Q: The target is a DUF3630 family protein from Comamonas: MLDYLDFDTSDDGEGCTSLDAMAYAKAAHWPALLTEVTQLLAWCSNAFGTPGPLEDGHAWDLDLQLQSDAGDALDVQWDARGRLLLAPDAAQHSALQLSLTLSGPDPFAQQVLQQFVGESP

The starting design is a 65-residue minibinder: SEEAFRRFLQDVRDRQKPKLTRRYGVGGRLGDPAVLARMEAFLARLVAVKARLYDRMYAIFEAED

Predicted complex (target, then binder):
Amino acid sequence: MLDYLDFDTSDDGEGCTSLDAMAYAKAAHWPALLTEVTQLLAWCSNAFGTPGPLEDGHAWDLDLQLQSDAGDALDVQWDARGRLLLAPDAAQHSALQLSLTLSGPDPFAQQVLQQFVGESP
Amino acid sequence: SEEAFRRFLQDVRDRQKPKLTRRYGVGGRLGDPAVLARMEAFLARLVAVKARLYDRMYAIFEAED
């Protein structure tokens, strides 16, 4: 069950689906948001392997964006050990915005939605 | 702010366009105008989805003030 992320889906017409979500959290709620994102990405990595370009044979791809509420882009990445790494100065902001895109074949998107949203065809 | 919104959407476009160009361009397919049109339509849809999500998030924040 997701407290912060709510996905919107888009079919690319090529057999893949994009799952897009945004979450906003004040500094006091960062640990809960980051835990939710980590649980999601760790599950995907365990079930489908390392993310990367689908053209290179990966089963899914990941795009993360982090921004301050002033609109400054902040560094964020998902490391191979299953940790979400943020810019050192992220804690200096009162609130942050996280944008997440998951891409993959339609079965990938269906399984993610079933696992975390509870949707079933 | 409008400046933050514009920067966010530009960043979305800059990050997604290379990925989609590669995906749709497998086997040289982007030489086909129909394939190119589908890629650009999907990119525009992704940007529109992110814009809608940003607007919803911002509207909720303002309502809490």
């Amino acid at each position: 069950m997701l407290d912060y992320l709510d996905f919107d889906t888009s079919d690319d017409g090529e057999g893949c689906t994009s799952l897009d979500a945004m979450a906003y959290a004040k500094a006091a709620h960062w640990p809960a948001l980051l835990t939710e994102v980590t649980q999601l990405l760790a599950w995907c990595s365990n079930a489908f392997g390392t993310p990367g370009p689908l053209e290179d044979g990966h089963a899914w791809d990941l795009d993360l964006q982090l921004q301050s509420d002033a609109g400054d882009a902040l560094d964020v990445q998902w490391d191979a050990r299953g940790r979400l790494l943020l810019a050192p100065d992220a804690a200096q902001h009162s609130a942050l915005q996280l944008s997440l895109t998951l891409s993959g074949p339609d079965p990938f998107a269906q399984q993610v939605l079933q696992q975390f949203v509870g949707e079933s065809p | 702010s409008e400046e933050a919104f514009r920067r966010f959407l530009q960043d979305v476009r800059d990050r997604q366009k290379p990925k989609l160009t590669r995906r749709y361009g497998v086997g040289g397919r982007l030489g086909d105008p129909a394939v190119l049109a589908r890629m650009e339509a999907f990119l525009a849809r992704l940007v529109a989805v992110k814009a809608r999500l940003y607007d919803r998030m911002y509207a909720i924040f303002e309502a809490e003030d």

Where does it sit?

A: Its two helices lie across the target's strands and neighboring loops. The site is rich in acidic residues, with a nonpolar patch around target Met22. All structures and binding outcomes here are computed, not measured.

Q: Binder Lys50 forms a salt bridge with target Asp20 and hydrogen bonds with Ser99, Thr101 and the Leu100 backbone. How is binding affected by K50V?

A: Negatively, the predictions say. Valine still touches target Asp20 but makes none of those polar bonds, which probably need lysine's reach and charge. The starting design remains the baseline.

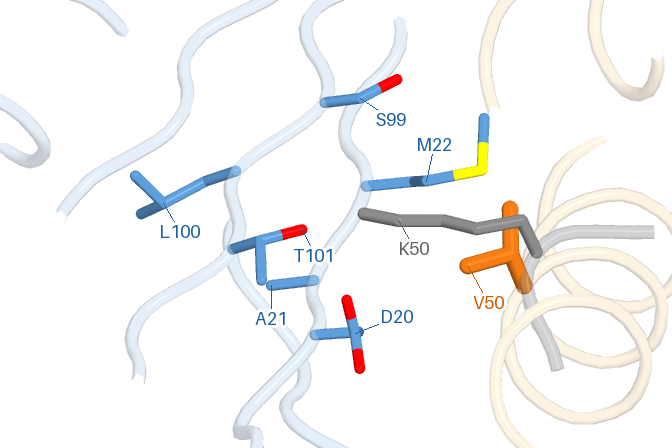
K50V near target Asp20, Ser99, Leu100 and Thr101, with the old side chain gray, the new one orange and target residues blue. Dashes in these pictures mark polar contacts in a single prediction; the discussion ignores those that don't recur across predictions.

Q: Binder Tyr24 rests against target Glu14 and hydrogen-bonds to the Asp12 backbone. How does Y24W look?

A: Promising: predicted binding improves. Tryptophan gives up the hydrogen bond but lies against both residues, so its broader ring may cover this loop better. This mutant becomes the baseline.

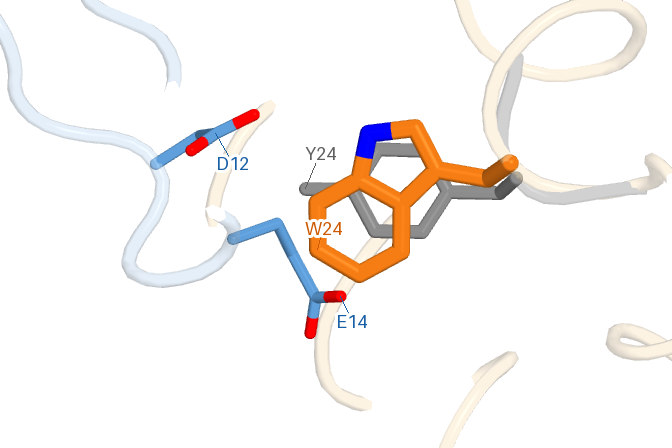
Y24W beside target Asp12 and Glu14.

Q: Binder Trp24 covers that loop, and Phe61 touches target Tyr24. Does W24F with F61A weaken or strengthen the association?

A: It does neither appreciably in the model. Both smaller side chains keep the same partners, and binder Val26 gains contact with target Glu55. Neither substitution is kept.

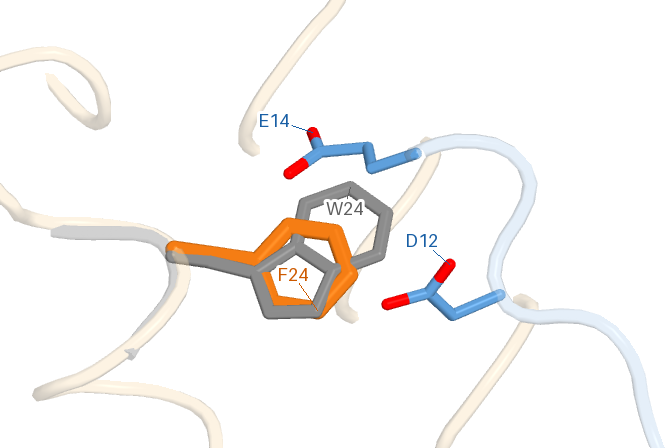
W24F beside target Asp12 and Glu14.

Q: Binder Tyr58 has no consistent contact with the target. What's the effect of Y58R?

A: Positive, as predicted, and it joins the baseline. Arg58 also lacks a steady partner, so its contacts don't explain the gain. Elsewhere, binder Asp11 hydrogen-bonds to target Gln65, and binder Phe61 reaches target Asp69. Extra positive charge may suit this acidic surface.

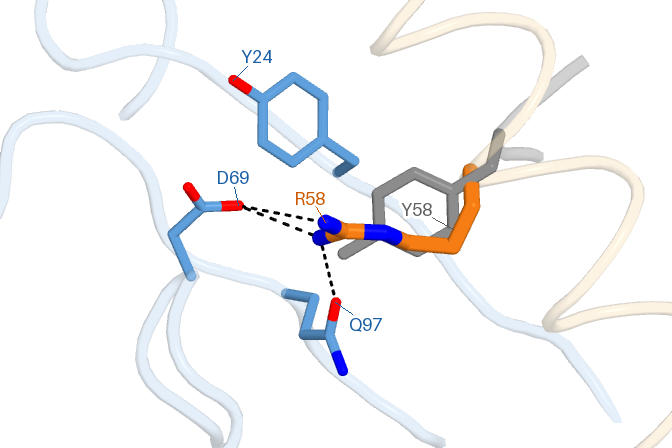
Y58R near target Tyr24, Asp69 and Gln97.

Q: Binder Arg15 pairs with target Asp63, touches Gln65 and hydrogen-bonds to the Leu64 backbone. Would R15H strengthen the grip?

A: No, it weakens the predicted grip and is dropped. Histidine hydrogen-bonds to target Asp63 but loses the salt bridge and the other partners, probably because it is shorter and mostly neutral.

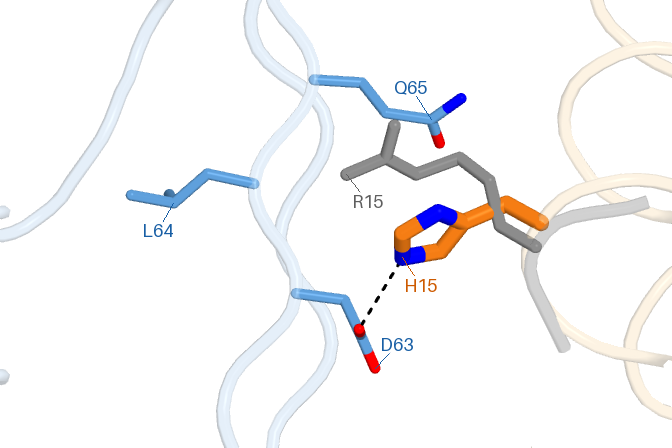
R15H beside target Asp63, Leu64 and Gln65.

Q: Binder Trp24 meets target Asp12 and Glu14, while binder Phe61 meets target Tyr24 and Asp69. How is binding affected by W24Y with F61A?

A: It isn't, really, in the predictions, so the baseline stands. The tyrosine regains its bond to the target Asp12 backbone, and the alanine keeps only target Tyr24. Since tryptophan outranks tyrosine on its own, F61A may be offsetting a loss, but this pair can't establish that.

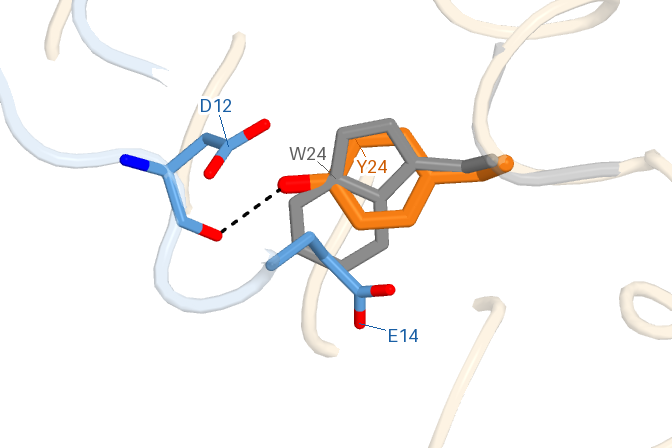
W24Y beside target Asp12 and Glu14.

Q: Binder Phe8 sits on target Met22, Gln67 and Ser99, and binder Leu53 on target Asp20, Ala21 and Met22. How does F8L with L53Y look?

A: Very poor; predicted binding deteriorates sharply, and both are dropped. Leu8 loses target Ser99. Tyr53 loses target Asp20 and Ala21, though it hydrogen-bonds to the target Tyr24 backbone. The fit around Met22 probably suffers, through either substitution or both.

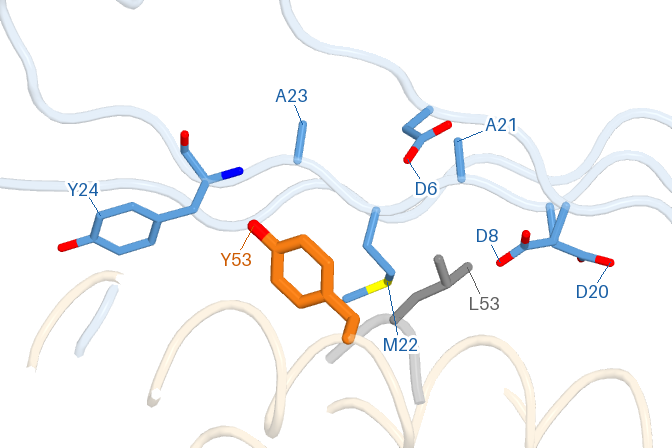
L53Y near target Asp20, Ala21, Met22 and Tyr24.

Q: Binder Arg23 leans on target Leu54, and binder Arg52 forms a salt bridge with target Asp8. Does R23E with R52N weaken or strengthen the association?

A: It greatly weakens the predicted association, so neither is kept. The binder can't be placed reliably, leaving no contacts to interpret. Removing two positive charges and adding a negative one plausibly works against so acidic a site.

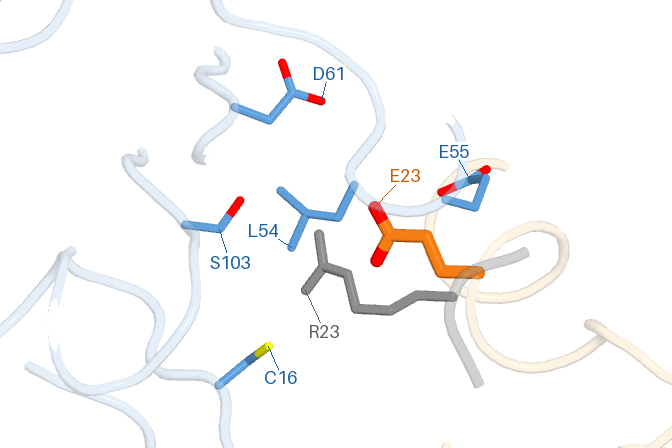
R23E near target Leu54, Glu55 and Asp61.

Q: Binder Gln16 only grazes target Asp63 and Thr101. What's the effect of Q16Y?

A: Negative, by prediction, so glutamine stays. Tyrosine settles against both and hydrogen-bonds to Thr101, while binder Phe61 loses target Asp69. These contacts don't readily explain the decline.

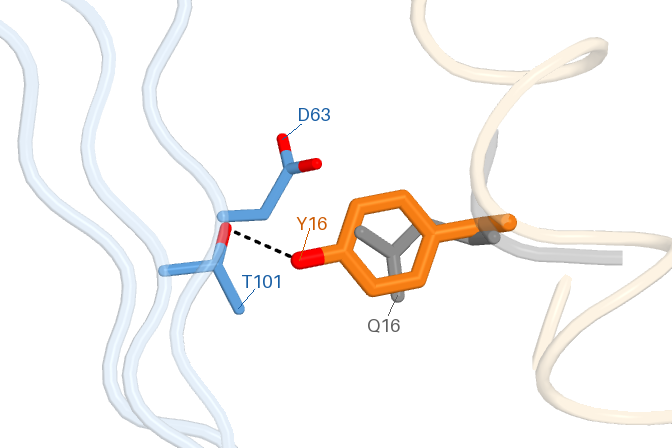
Q16Y beside target Asp63 and Thr101.

Q: Would F8Q, replacing the binder ring that covers target Met22, Gln67 and Ser99, strengthen the grip?

A: No, the modelled grip weakens, and Phe8 stays. Glutamine only brushes target Met22, Gln67 and Gln97, suggesting that a flexible polar side chain can't reproduce the ring's packing.

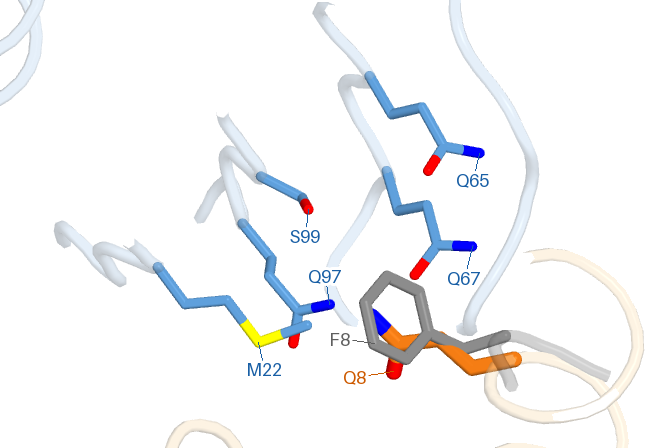
F8Q near target Met22, Gln67, Gln97 and Ser99.

Q: Binder Lys50 links target Asp20 with Ser99, Leu100 and Thr101, and binder Phe61 touches target Tyr24 and Asp69. How is binding affected by K50T with F61L?

A: Very negatively in the model, and neither is kept. Thr50 merely skims target Met22, and Leu61 retains only target Tyr24. Losing lysine's bonds is a likely cause, as with K50V, though F61L may contribute.

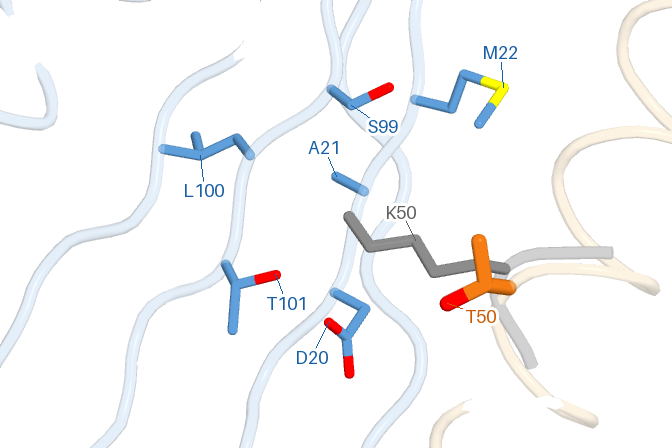
K50T near target Asp20, Met22, Ser99 and Thr101.

Q: Binder Gln16 lightly touches target Asp63 and Thr101, while binder Leu53 lies along target Asp20 through Met22. How does Q16R with L53I look?

A: Very poor; predicted binding falls steeply, and the baseline holds. No trustworthy bound arrangement emerges. Isoleucine's branching near the backbone might spoil the fit, but its effect can't be separated from the arginine's.

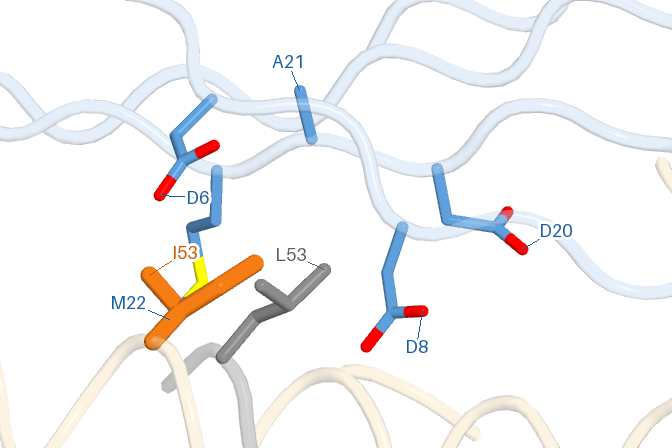
L53I near target Asp20, Ala21 and Met22.

Q: Back at binder Trp24, against target Asp12 and Glu14, does W24H weaken or strengthen the association?

A: It weakens it, as modelled, so tryptophan stays. Histidine touches the same residues, but its smaller, more polar ring probably packs less effectively.

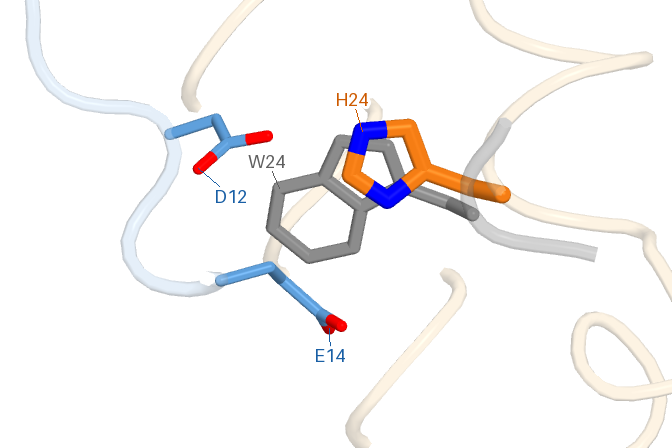
W24H beside target Asp12 and Glu14.

Q: Binder Val12 scarcely reaches target Gln65. What's the effect of V12S?

A: Negative for predicted binding, so valine stays. Serine hydrogen-bonds to Gln65, but binder Lys50 loses its packing against target Asp20 and its bond to the Leu100 backbone. That disturbance may outweigh the new bond.

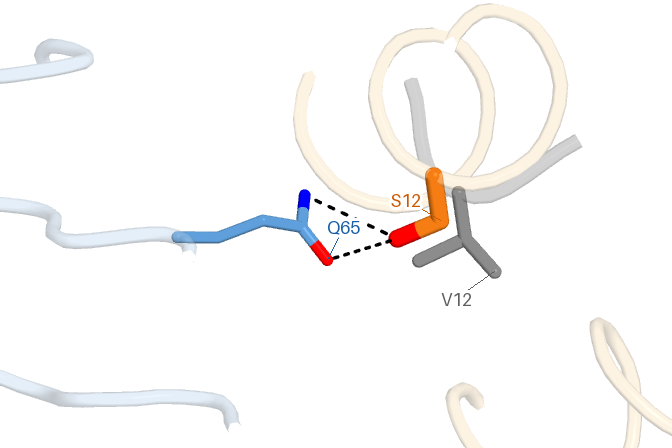
V12S beside target Gln65.

Q: Binder Ala4 just brushes target Ala70 and Gly71, and binder Phe61 rests on target Tyr24 and Asp69. Would A4L with F61A strengthen the grip?

A: Yes, it strengthens predicted binding, and both enter the baseline. Leu4 fits against target Ala70 and Gly71, Ala61 still touches target Tyr24, and the binder Glu64 backbone hydrogen-bonds to target Lys26. Leucine's longer reach plausibly helps, though neither substitution appears alone.

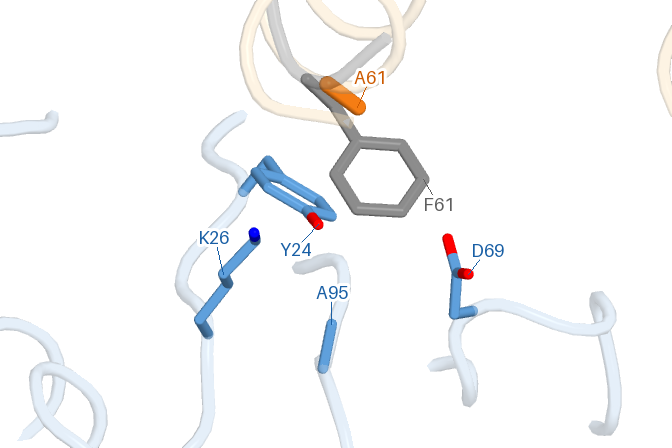
F61A near target Tyr24, Lys26 and Asp69.

Q: Binder Phe42 lies over target Ser10, Asp11 and Asp12. How is binding affected by F42K?

A: Negatively, by prediction, so the baseline stands. Lysine hydrogen-bonds to target Ser10 and Ser18 and touches Asp12, but forms no salt bridge. A flat ring seems to suit this stretch better than another charge.

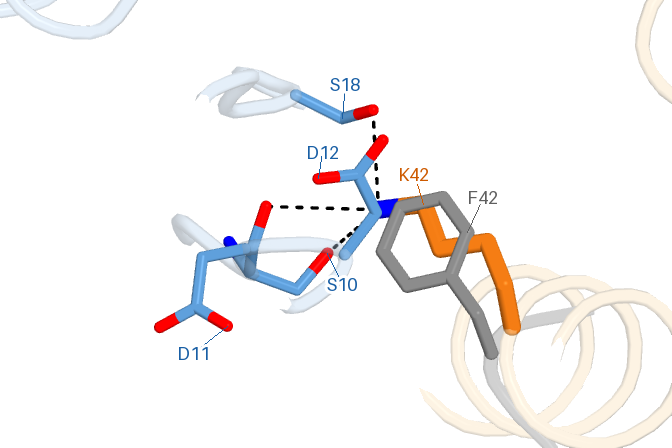
F42K near target Ser10, Asp11, Asp12 and Ser18.

Q: Which mutant ranks highest overall?

A: The one carrying A4L, Y24W, Y58R and F61A, with a confidently modelled interface and far better predicted binding than the start: SEELFRRFLQDVRDRQKPKLTRRWGVGGRLGDPAVLARMEAFLARLVAVKARLYDRMRAIAEAED

In this complex, binder Arg58 does find partners, forming a salt bridge with target Asp69 and a hydrogen bond with Gln97.

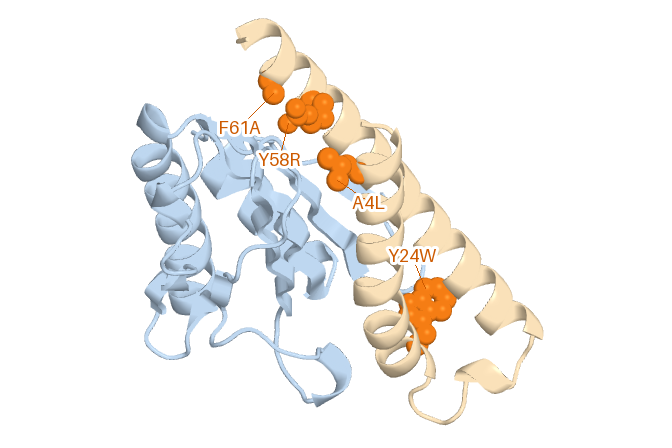
The whole final complex, with the target pale blue, the binder pale orange and side chains that differ from the start as orange spheres.

Q: What does this target want from a binder?

A: The predictions favor close nonpolar packing surrounded by long, positive side chains. Binder Phe8, Leu53, Tyr54 and Met57 gather around target Met22. Broad rings suit the region around target Asp12, with tryptophan at binder position 24 and phenylalanine at 42. Leucine at 4 and alanine at 61 are favored as a pair.

Among charged positions, they favor binder Lys50 facing target Asp20, binder Arg15 facing target Asp63, and arginine at 58. Binder Lys19, Arg22, Arg29, Arg38 and Arg52 supply further salt bridges.

They disfavor shortening Lys50 or Arg15, stripping away positive charge, and replacing the rings at 8, 24 or 42 with more polar side chains. Both double mutants that alter Leu53 also fare badly. A new hydrogen bond is no guarantee: Tyr16, Ser12 and Lys42 each add hydrogen bonding, yet lower predicted binding.